The target is a DUF600 family protein from Propionibacteriales, and the sequence used here may be a single domain of it. Its binding site combines an exposed strand, the loops around it and charged helical surfaces. The binder is an 88-residue minibinder. All structures and binding outcomes described here come from computation, not from measurement.

Target sequence: MKDEAQESLTAVAKALARAASAGWTRAELRITAAGGMTETEVDVQLADGSVDTSAGLDREGRVAAYELRERMYEVGKGSWYNARVVLVPSGEVSVEFDYERPPFDGDADAELLIADQESWPRDAELLPVWHPSRG

Starting binder sequence: MTEEELERIKENKELAKKLVEFLKEKGFKEIEASEDYSEIILISPKGNRLTIDAGPPIFGDFLVRKLAKILDEIDGEGEFDPFVKAVQ

Predicted structure:
């Protein structure tokens, strides 16, 4: 991972920690994105086993999430559509990047996906079969 | 930008405003809904946060569809009627 991308991931993790409610045992951030659109969700697991779904990243964290995807762009490979970041109170961070599944649970329209390919292009053979730019 | 694209953006802004109002009638709390759709933050009646950072206005069709889908999920067994988009 490039140094700039690592900086963005660190900023995202710090924002996730700021979003976690008191008494948290695990915080999970899910990011889905294409083109200029980004959607984020935060689930905070509490000691009693309940999940607080009212949490969310602050603006600084949302900017960092957008920057993470942009900074992970590699010529030919593109960038990911979905990411999951998990943080625990020890400070341990795990992250998964998904290049294969459609963003927005498959609800993105072709115009958004085409604009994404224009901005962060992948080689055609690396586009998933569902992508409208595949050809 | 074409005249047709500008009109589409205007229509989608008005539809998004209506959909946010329907969500509020269902008990959603508006935290933020910027005029240009760049940021929308709502809290559902169950306390779930919805955070959308939208791109350029010409992609407002997807934003409208996303908001409509959220309404359908909150209505439970009720199907969200696609004609809400056609309330235009």
């Amino acid at each position: 991972m490039k140094d700039e991308a690592q900086e963005s991931l660190t900023a995202v993790a710090k924002a996730l920690a700021r979003a976690a409610s008191a008494g948290w045992t695990r915080a999970e951030l899910r990011i889905t994105a294409a083109g200029g659109m980004t959607e984020t969700e935060v689930d905070v697991q509490l000691a009693d086993g309940s999940v607080d779904t009212s949490a969310g990243l602050d603006r600084e964290g949302r900017v960092a999430a957008y920057e993470l995807r942009e900074r992970m762009y590699e010529v030919g490979k593109g960038s990911w559509y979905n990411a999951r970041v998990v943080l625990v109170p020890s400070g341990e961070v795990s992250v998964e990047f998904d290049y294969e599944r459609p963003p927005f649970d498959g609800d993105a329209d072709a115009e958004l996906l085409i604009a994404d390919q224009e901005s962060w292009p992948r080689d055609a053979e690396l586009l998933p079969v569902w992508h409208p730019s595949r050809g | 930008m074409t005249e047709e694209e500008l009109e589409r953006i205007k229509e989608n802004k008005e539809l998004a405003k209506k959909l946010v109002e329907f969500l509020k009638e269902k008990g959603f709390k508006e935290i933020e809904a910027s005029e240009d759709y760049s940021e929308i933050i709502l809290i559902s009646p169950k306390g779930n946060r919805l955070t959308i950072d939208a791109g350029p206005p010409i992609f407002g069709d997807f934003l409208v569809r996303k908001l409509a889908k959220i309404l359908d999920e909150i209505d439970g067994e009720g199907e969200f009627d696609p004609f809400v988009k056609a309330v235009q």

In the starting model, binder R49, D53 and G55 form backbone hydrogen bonds with target T53, T38 and G36, respectively. Binder F62 rests against target M37, F104, D107, A108 and L112, with binder F59 nearby on target L112 and A115. Salt bridges join the binder's E32, E39 and D53 to the target arginines R59 and R62, and its R8, K66 and K69 to target E111, E39 and D107, respectively. Every mutation below is in the binder, and each variant is built on, and compared with, the best design so far.

If the binder is given K26A and F62N, it will likely bind the target worse. K26, in the first helix, has no steady contact with the target, whereas F62, in the second, covers the patch around target M37, F104 and L112. The variant cannot be placed with confidence. A small polar amide is a plausible misfit for that largely nonpolar surface, although the two mutations are not tested separately.

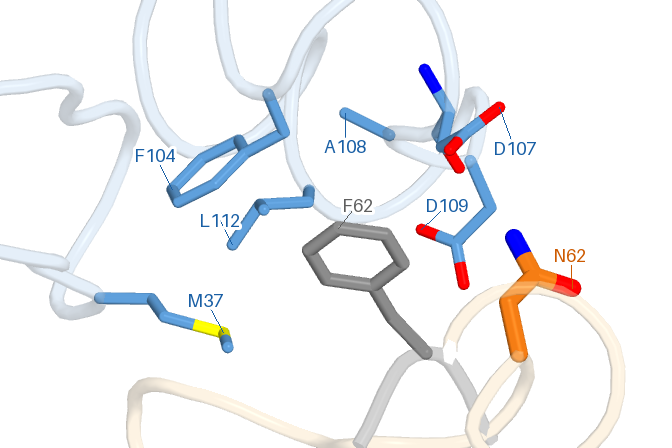
F62N, with the variant laid onto the earlier pose near target M37, F104 and L112, showing the old side chain in gray, the new one in orange and target residues in blue. Here and below, any dashes link polar atoms that lie close in one sampled model; only those that persist from model to model count as bonds in the text.

The next variant, I58L, represents no real change in predicted binding from the best design so far. Neither isoleucine nor leucine at this loop position makes a lasting contact with the target, so the exchange of similar nonpolar side chains has little to act on. It is not kept.

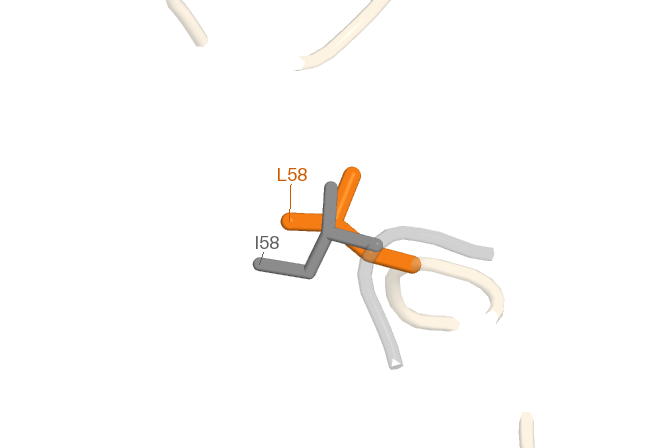
I58L, with the old binder laid onto the new pose and no target residue close enough to draw.

For this binder, F62I is predicted to hinder binding. Isoleucine preserves the nonpolar character of the position, yet no reliable pose emerges. The likely reason is shape, since a short, branched side chain cannot spread across target M37, F104 and L112 as a flat ring does.

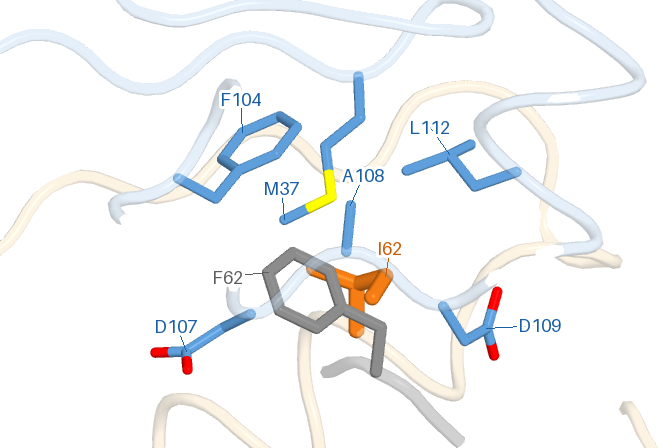
F62I beside target M37, F104, D107, A108 and L112.

Owing to F80L, the modelled complex strengthens. Position 80 lies in a loop and has no steady target contact with either side chain. Elsewhere, binder P56 now settles against target G36. The smaller residue may subtly adjust the binder's fold, but the contacts do not establish how. F80L is carried forward into the best design so far.

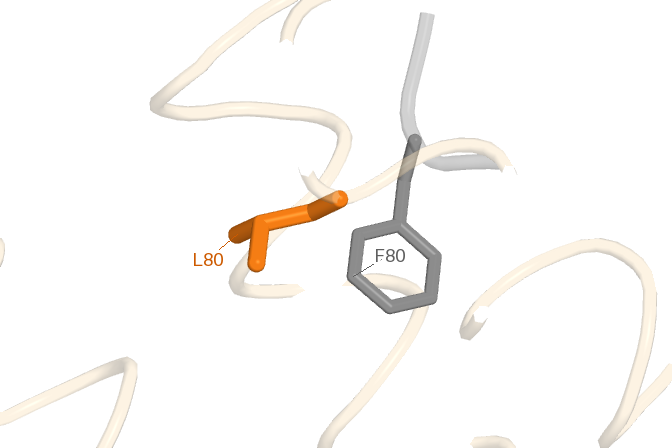
F80L, with the old binder laid onto the new pose and no target residue within drawing range.

The sequence containing I58L, now on the F80L background, is expected to bind more loosely. Leucine grazes target E111, where isoleucine had no stable contact, but so light a touch hardly explains the decline. A mutation that is neutral in one design need not be neutral in its successor.

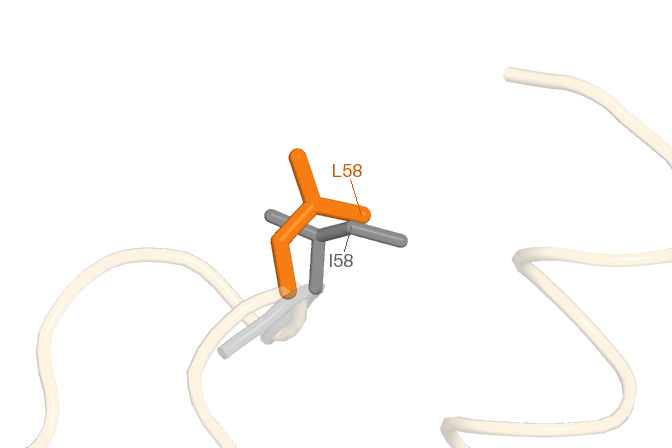
I58L, with no target residue near enough to be shown.

Given A54S and K69F, the binder will likely bind far worse. A54, in the loop after the third strand, lightly touches target G36 and M37, while K69, in the second helix, lies against target D107 and forms a salt bridge with it. The variant has no dependable pose. Phenylalanine cannot replace that charge pairing, and serine adds a hydroxyl close to the target, so either could be responsible.

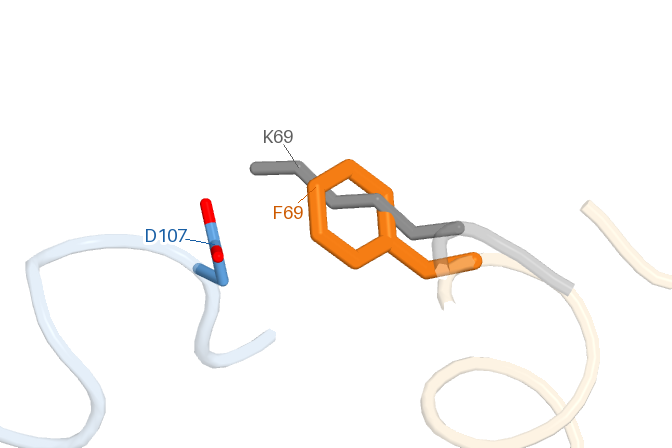
K69F beside target D107.

A54E on its own is a large predicted regression from the best design so far. Alanine sits at the edge of target G36 and M37, and with glutamate the binder's placement becomes uncertain. There is probably little room for a long, charged side chain so near the backbone hydrogen bonds between the chains.

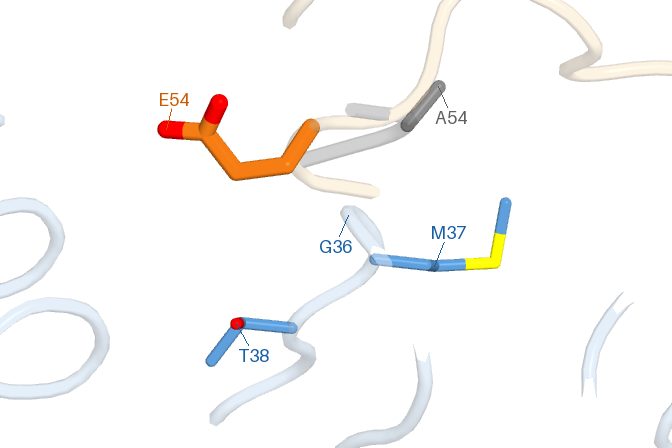
A54E beside target G36, M37 and T38.

Together, R49K and D53E severely hinder predicted binding. Both lie in the third strand. R49 pairs with the backbone of target T53, hydrogen-bonds to that of S54 and rests on S54 and A55, while D53 pairs with target T38 and forms a salt bridge with target R62. Both charges are conserved, yet no trustworthy pose remains. Lysine's lack of a broad guanidinium group, or glutamate's extra length, could be the cause.

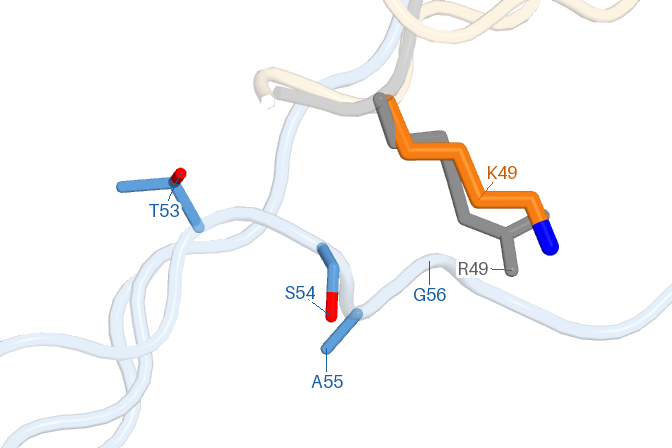
R49K beside target T53, S54, A55 and G56.

With G47P and D61A, the computed complex weakens greatly. G47, in the third strand, brushes target T53 and S54, and D61, in the second helix, sits near the like charge of target E111. Removing that repulsion might seem helpful, but the variant cannot be positioned reliably. Proline may distort a backbone that needs glycine's flexibility, though the effect of each mutation is unresolved.

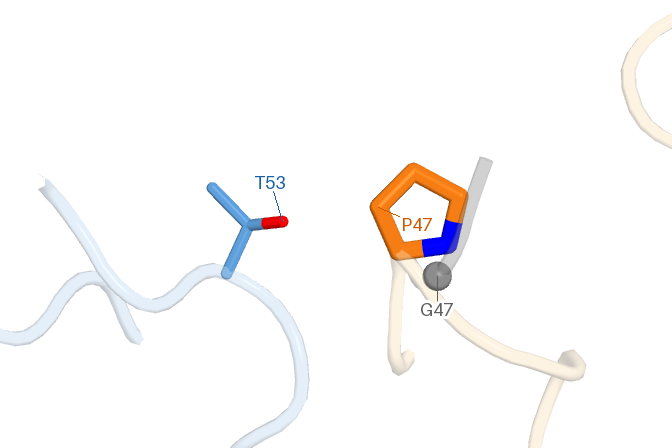
G47P beside target T53.

The sequence containing I41Y is predicted to bind far more loosely. I41, in the second strand, makes only marginal contact with target R62, and tyrosine leaves the model without a convincing pose. Its bulky ring may crowd the neighboring salt bridges to the target's arginines.

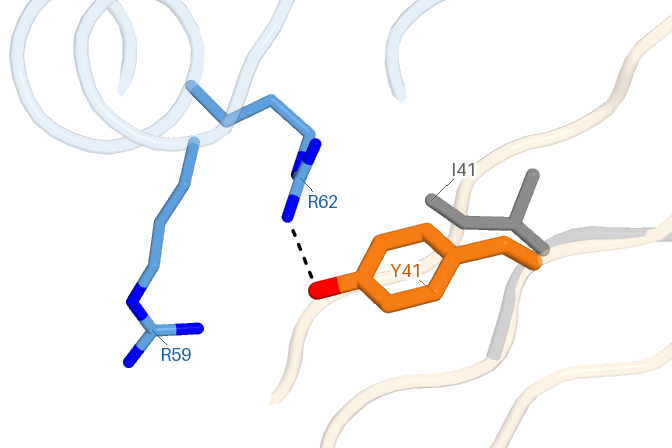
I41Y beside target R59 and R62.

If the binder receives F62L, it will likely bind far worse. The ring's packing on target M37, F104, D107, A108 and L112 again gives way to an uncertain arrangement. Since leucine and isoleucine both fall short, hydrophobicity alone appears insufficient, and the patch seems to require phenylalanine's size and flatness.

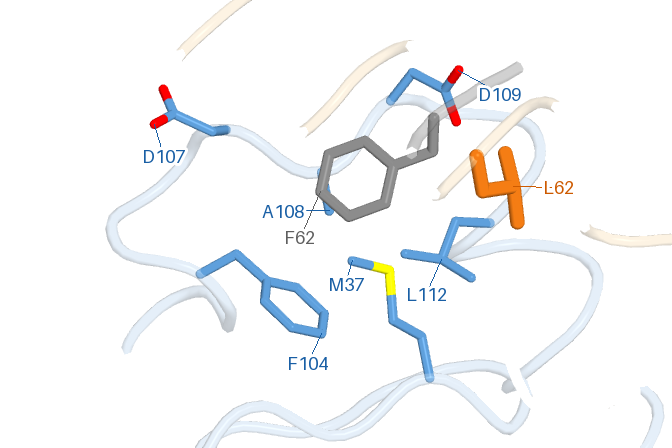
F62L beside target M37, F104, D107, A108 and L112.

The pair R8N and I41K marks a steep predicted regression from the best design so far. R8, in the first helix, forms a salt bridge with target E111 that neutral asparagine cannot make. I41K puts a positive charge at a position bordering target R62. No confident pose results, and either the lost attraction or the added repulsion could account for it.

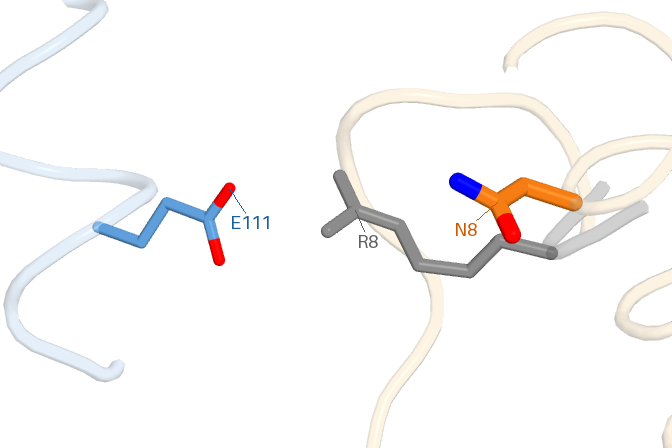
R8N, with the variant laid onto the earlier pose near target E111.

For this binder, L63F is expected to hinder binding severely. L63 follows F62 in the second helix and just reaches target M37. With phenylalanine there, the model finds no secure placement, perhaps because a second ring disturbs the seating of the helix against the target.

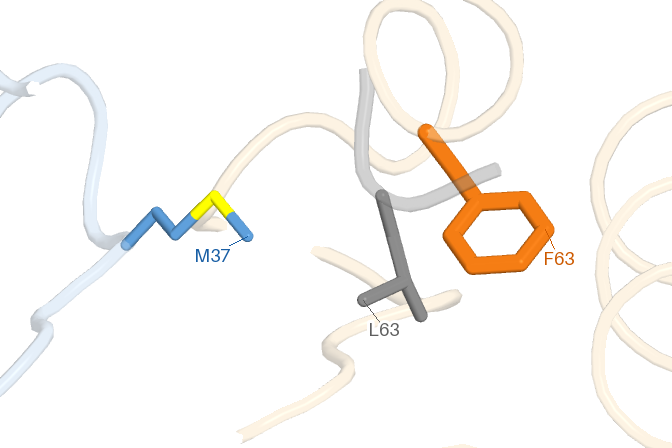
L63F, with the variant laid onto the earlier pose near target M37.

Owing to E32Q, the predicted complex weakens. E32, in the first strand, forms a salt bridge with target R59, whereas glutamine only skims target R59 and R62. Because the two side chains are nearly the same size, the comparison points to the negative charge as the useful feature.

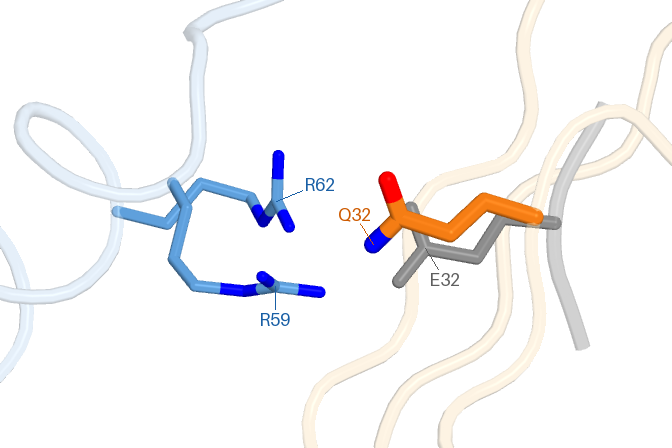
E32Q beside target R59 and R62.

The sequence containing E39R is expected to bind much more loosely. Binder E39, in the second strand, leans on target R59 and forms salt bridges with both R59 and R62. Arginine reverses the charge facing this pair, and the resulting repulsion probably explains why no pose is predicted with confidence.

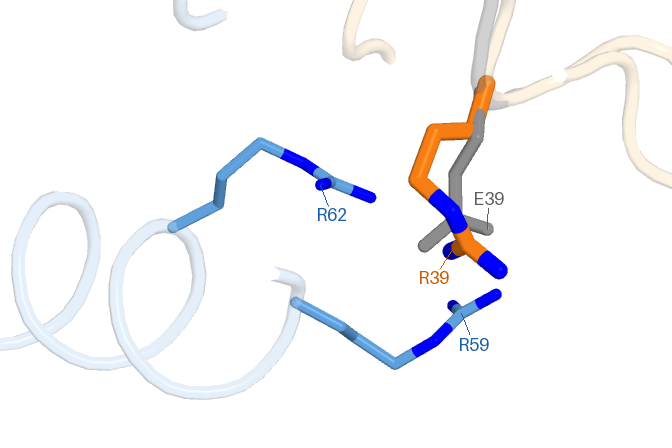
E39R, with the variant laid onto the earlier pose near target R59 and R62.

Given I43L and A54Q, the binder will likely bind worse. Position 43, in the second strand, grazes target S54 with either side chain, but Q54 loses alanine's light contact with target G36 and M37. Binder P56 also leaves target G36, binder R49 approaches the like charge of target R62, and binder F59 gains packing on target E111. These shifts would fit a loop displaced by a larger residue at position 54, although I43L may contribute.

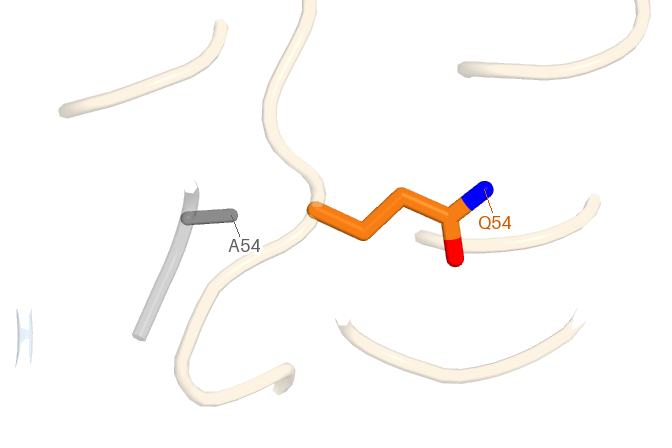
A54Q, with the old binder laid onto the new pose and no target residue close enough to draw.

The combination of F22K and A33V is a large predicted improvement on the best design so far. Neither position 22, in the first helix, nor position 33, in the first strand, contacts the target steadily before or after. Elsewhere, binder R65 gains a hydrogen bond to the backbone of target D107. Valine suits strands and altered internal packing might reposition the second helix, but this is inference, and neither mutation can be credited alone. Both are carried forward alongside F80L.

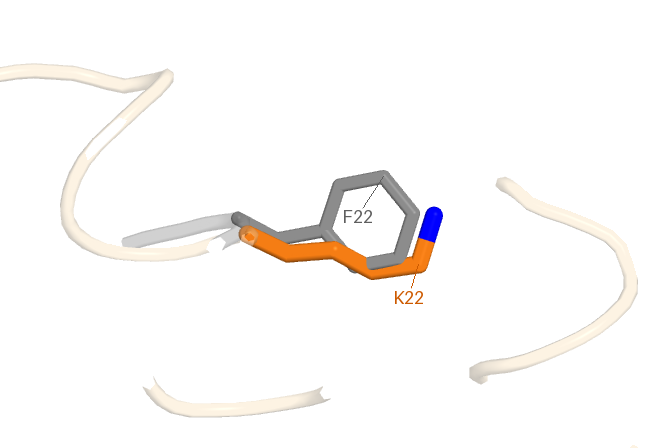
F22K, with no target residue within drawing range.

For this binder, E39K greatly hinders predicted binding. The glutamate's salt bridges to target R59 and R62 disappear, and lysine holds no steady contact in their place. As with arginine, a positive side chain appears ill suited to this basic part of the target.

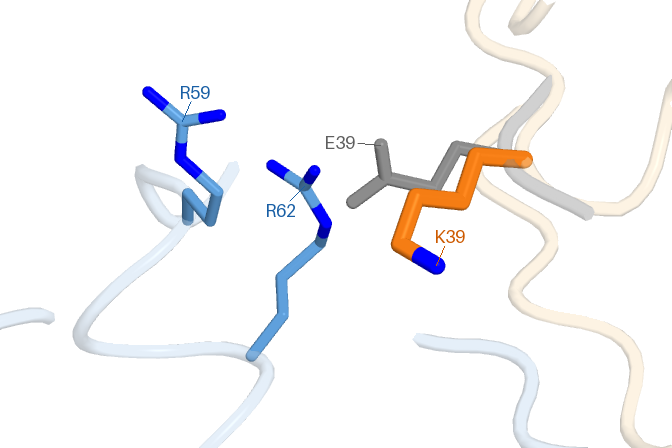
E39K beside target R59 and R62.

With D53E and F59L, the modelled complex stays about as strong as before. E53 retains the backbone pairing with target T38 and both the packing and the salt bridge with target R62. In the loop, L59 loses phenylalanine's packing on target L112 and A115, while binder E32 gains a salt bridge to target R62 and binder L63 packs against target M37, possibly in compensation. The tolerance of glutamate here casts suspicion on R49K in the earlier pair, though the backgrounds differ. Neither mutation is kept.

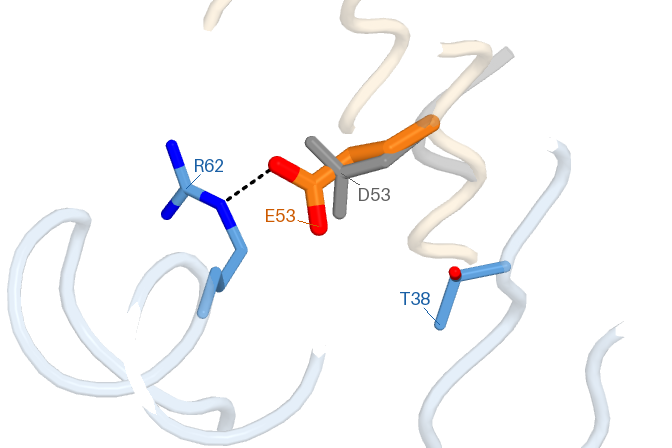
D53E beside target T38 and R62.

The best design overall therefore carries F22K, A33V and F80L. It has a confidently modelled interface and is predicted to bind far better than the starting design.

Final binder sequence: MTEEELERIKENKELAKKLVEKLKEKGFKEIEVSEDYSEIILISPKGNRLTIDAGPPIFGDFLVRKLAKILDEIDGEGELDPFVKAVQ

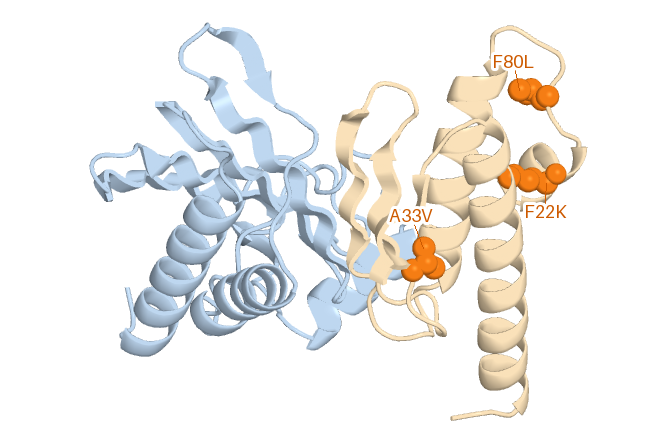
The whole final complex, with the target in pale blue, the binder in pale orange and side chains that differ from the start as orange spheres.

The predictions favor a binder whose third strand pairs through positions 49, 51 and 53 with the backbone of target T53, T40 and T38. They favor phenylalanine at binder position 62, over target M37, F104 and L112, and acidic residues at binder positions 32, 39 and 53, facing target R59 and R62. The best model also retains binder R8, K66 and K69 opposite target E111, E39 and D107, with binder R65 reaching the backbone of D107, although their individual contributions are untested. Binder R49 is best retained, while the ring at position 59 appears less essential than that at 62.

The predictions disfavor positive charge at binder position 39, a neutral amide at 32, smaller side chains at 62, and bulkier ones in place of the lightly contacting I41, A54 and L63. Proline at 47 is also suspect. Every retained mutation lies at a position without steady target contact, so the predictions favor preserving the interface chemistry while refining the fold that presents it.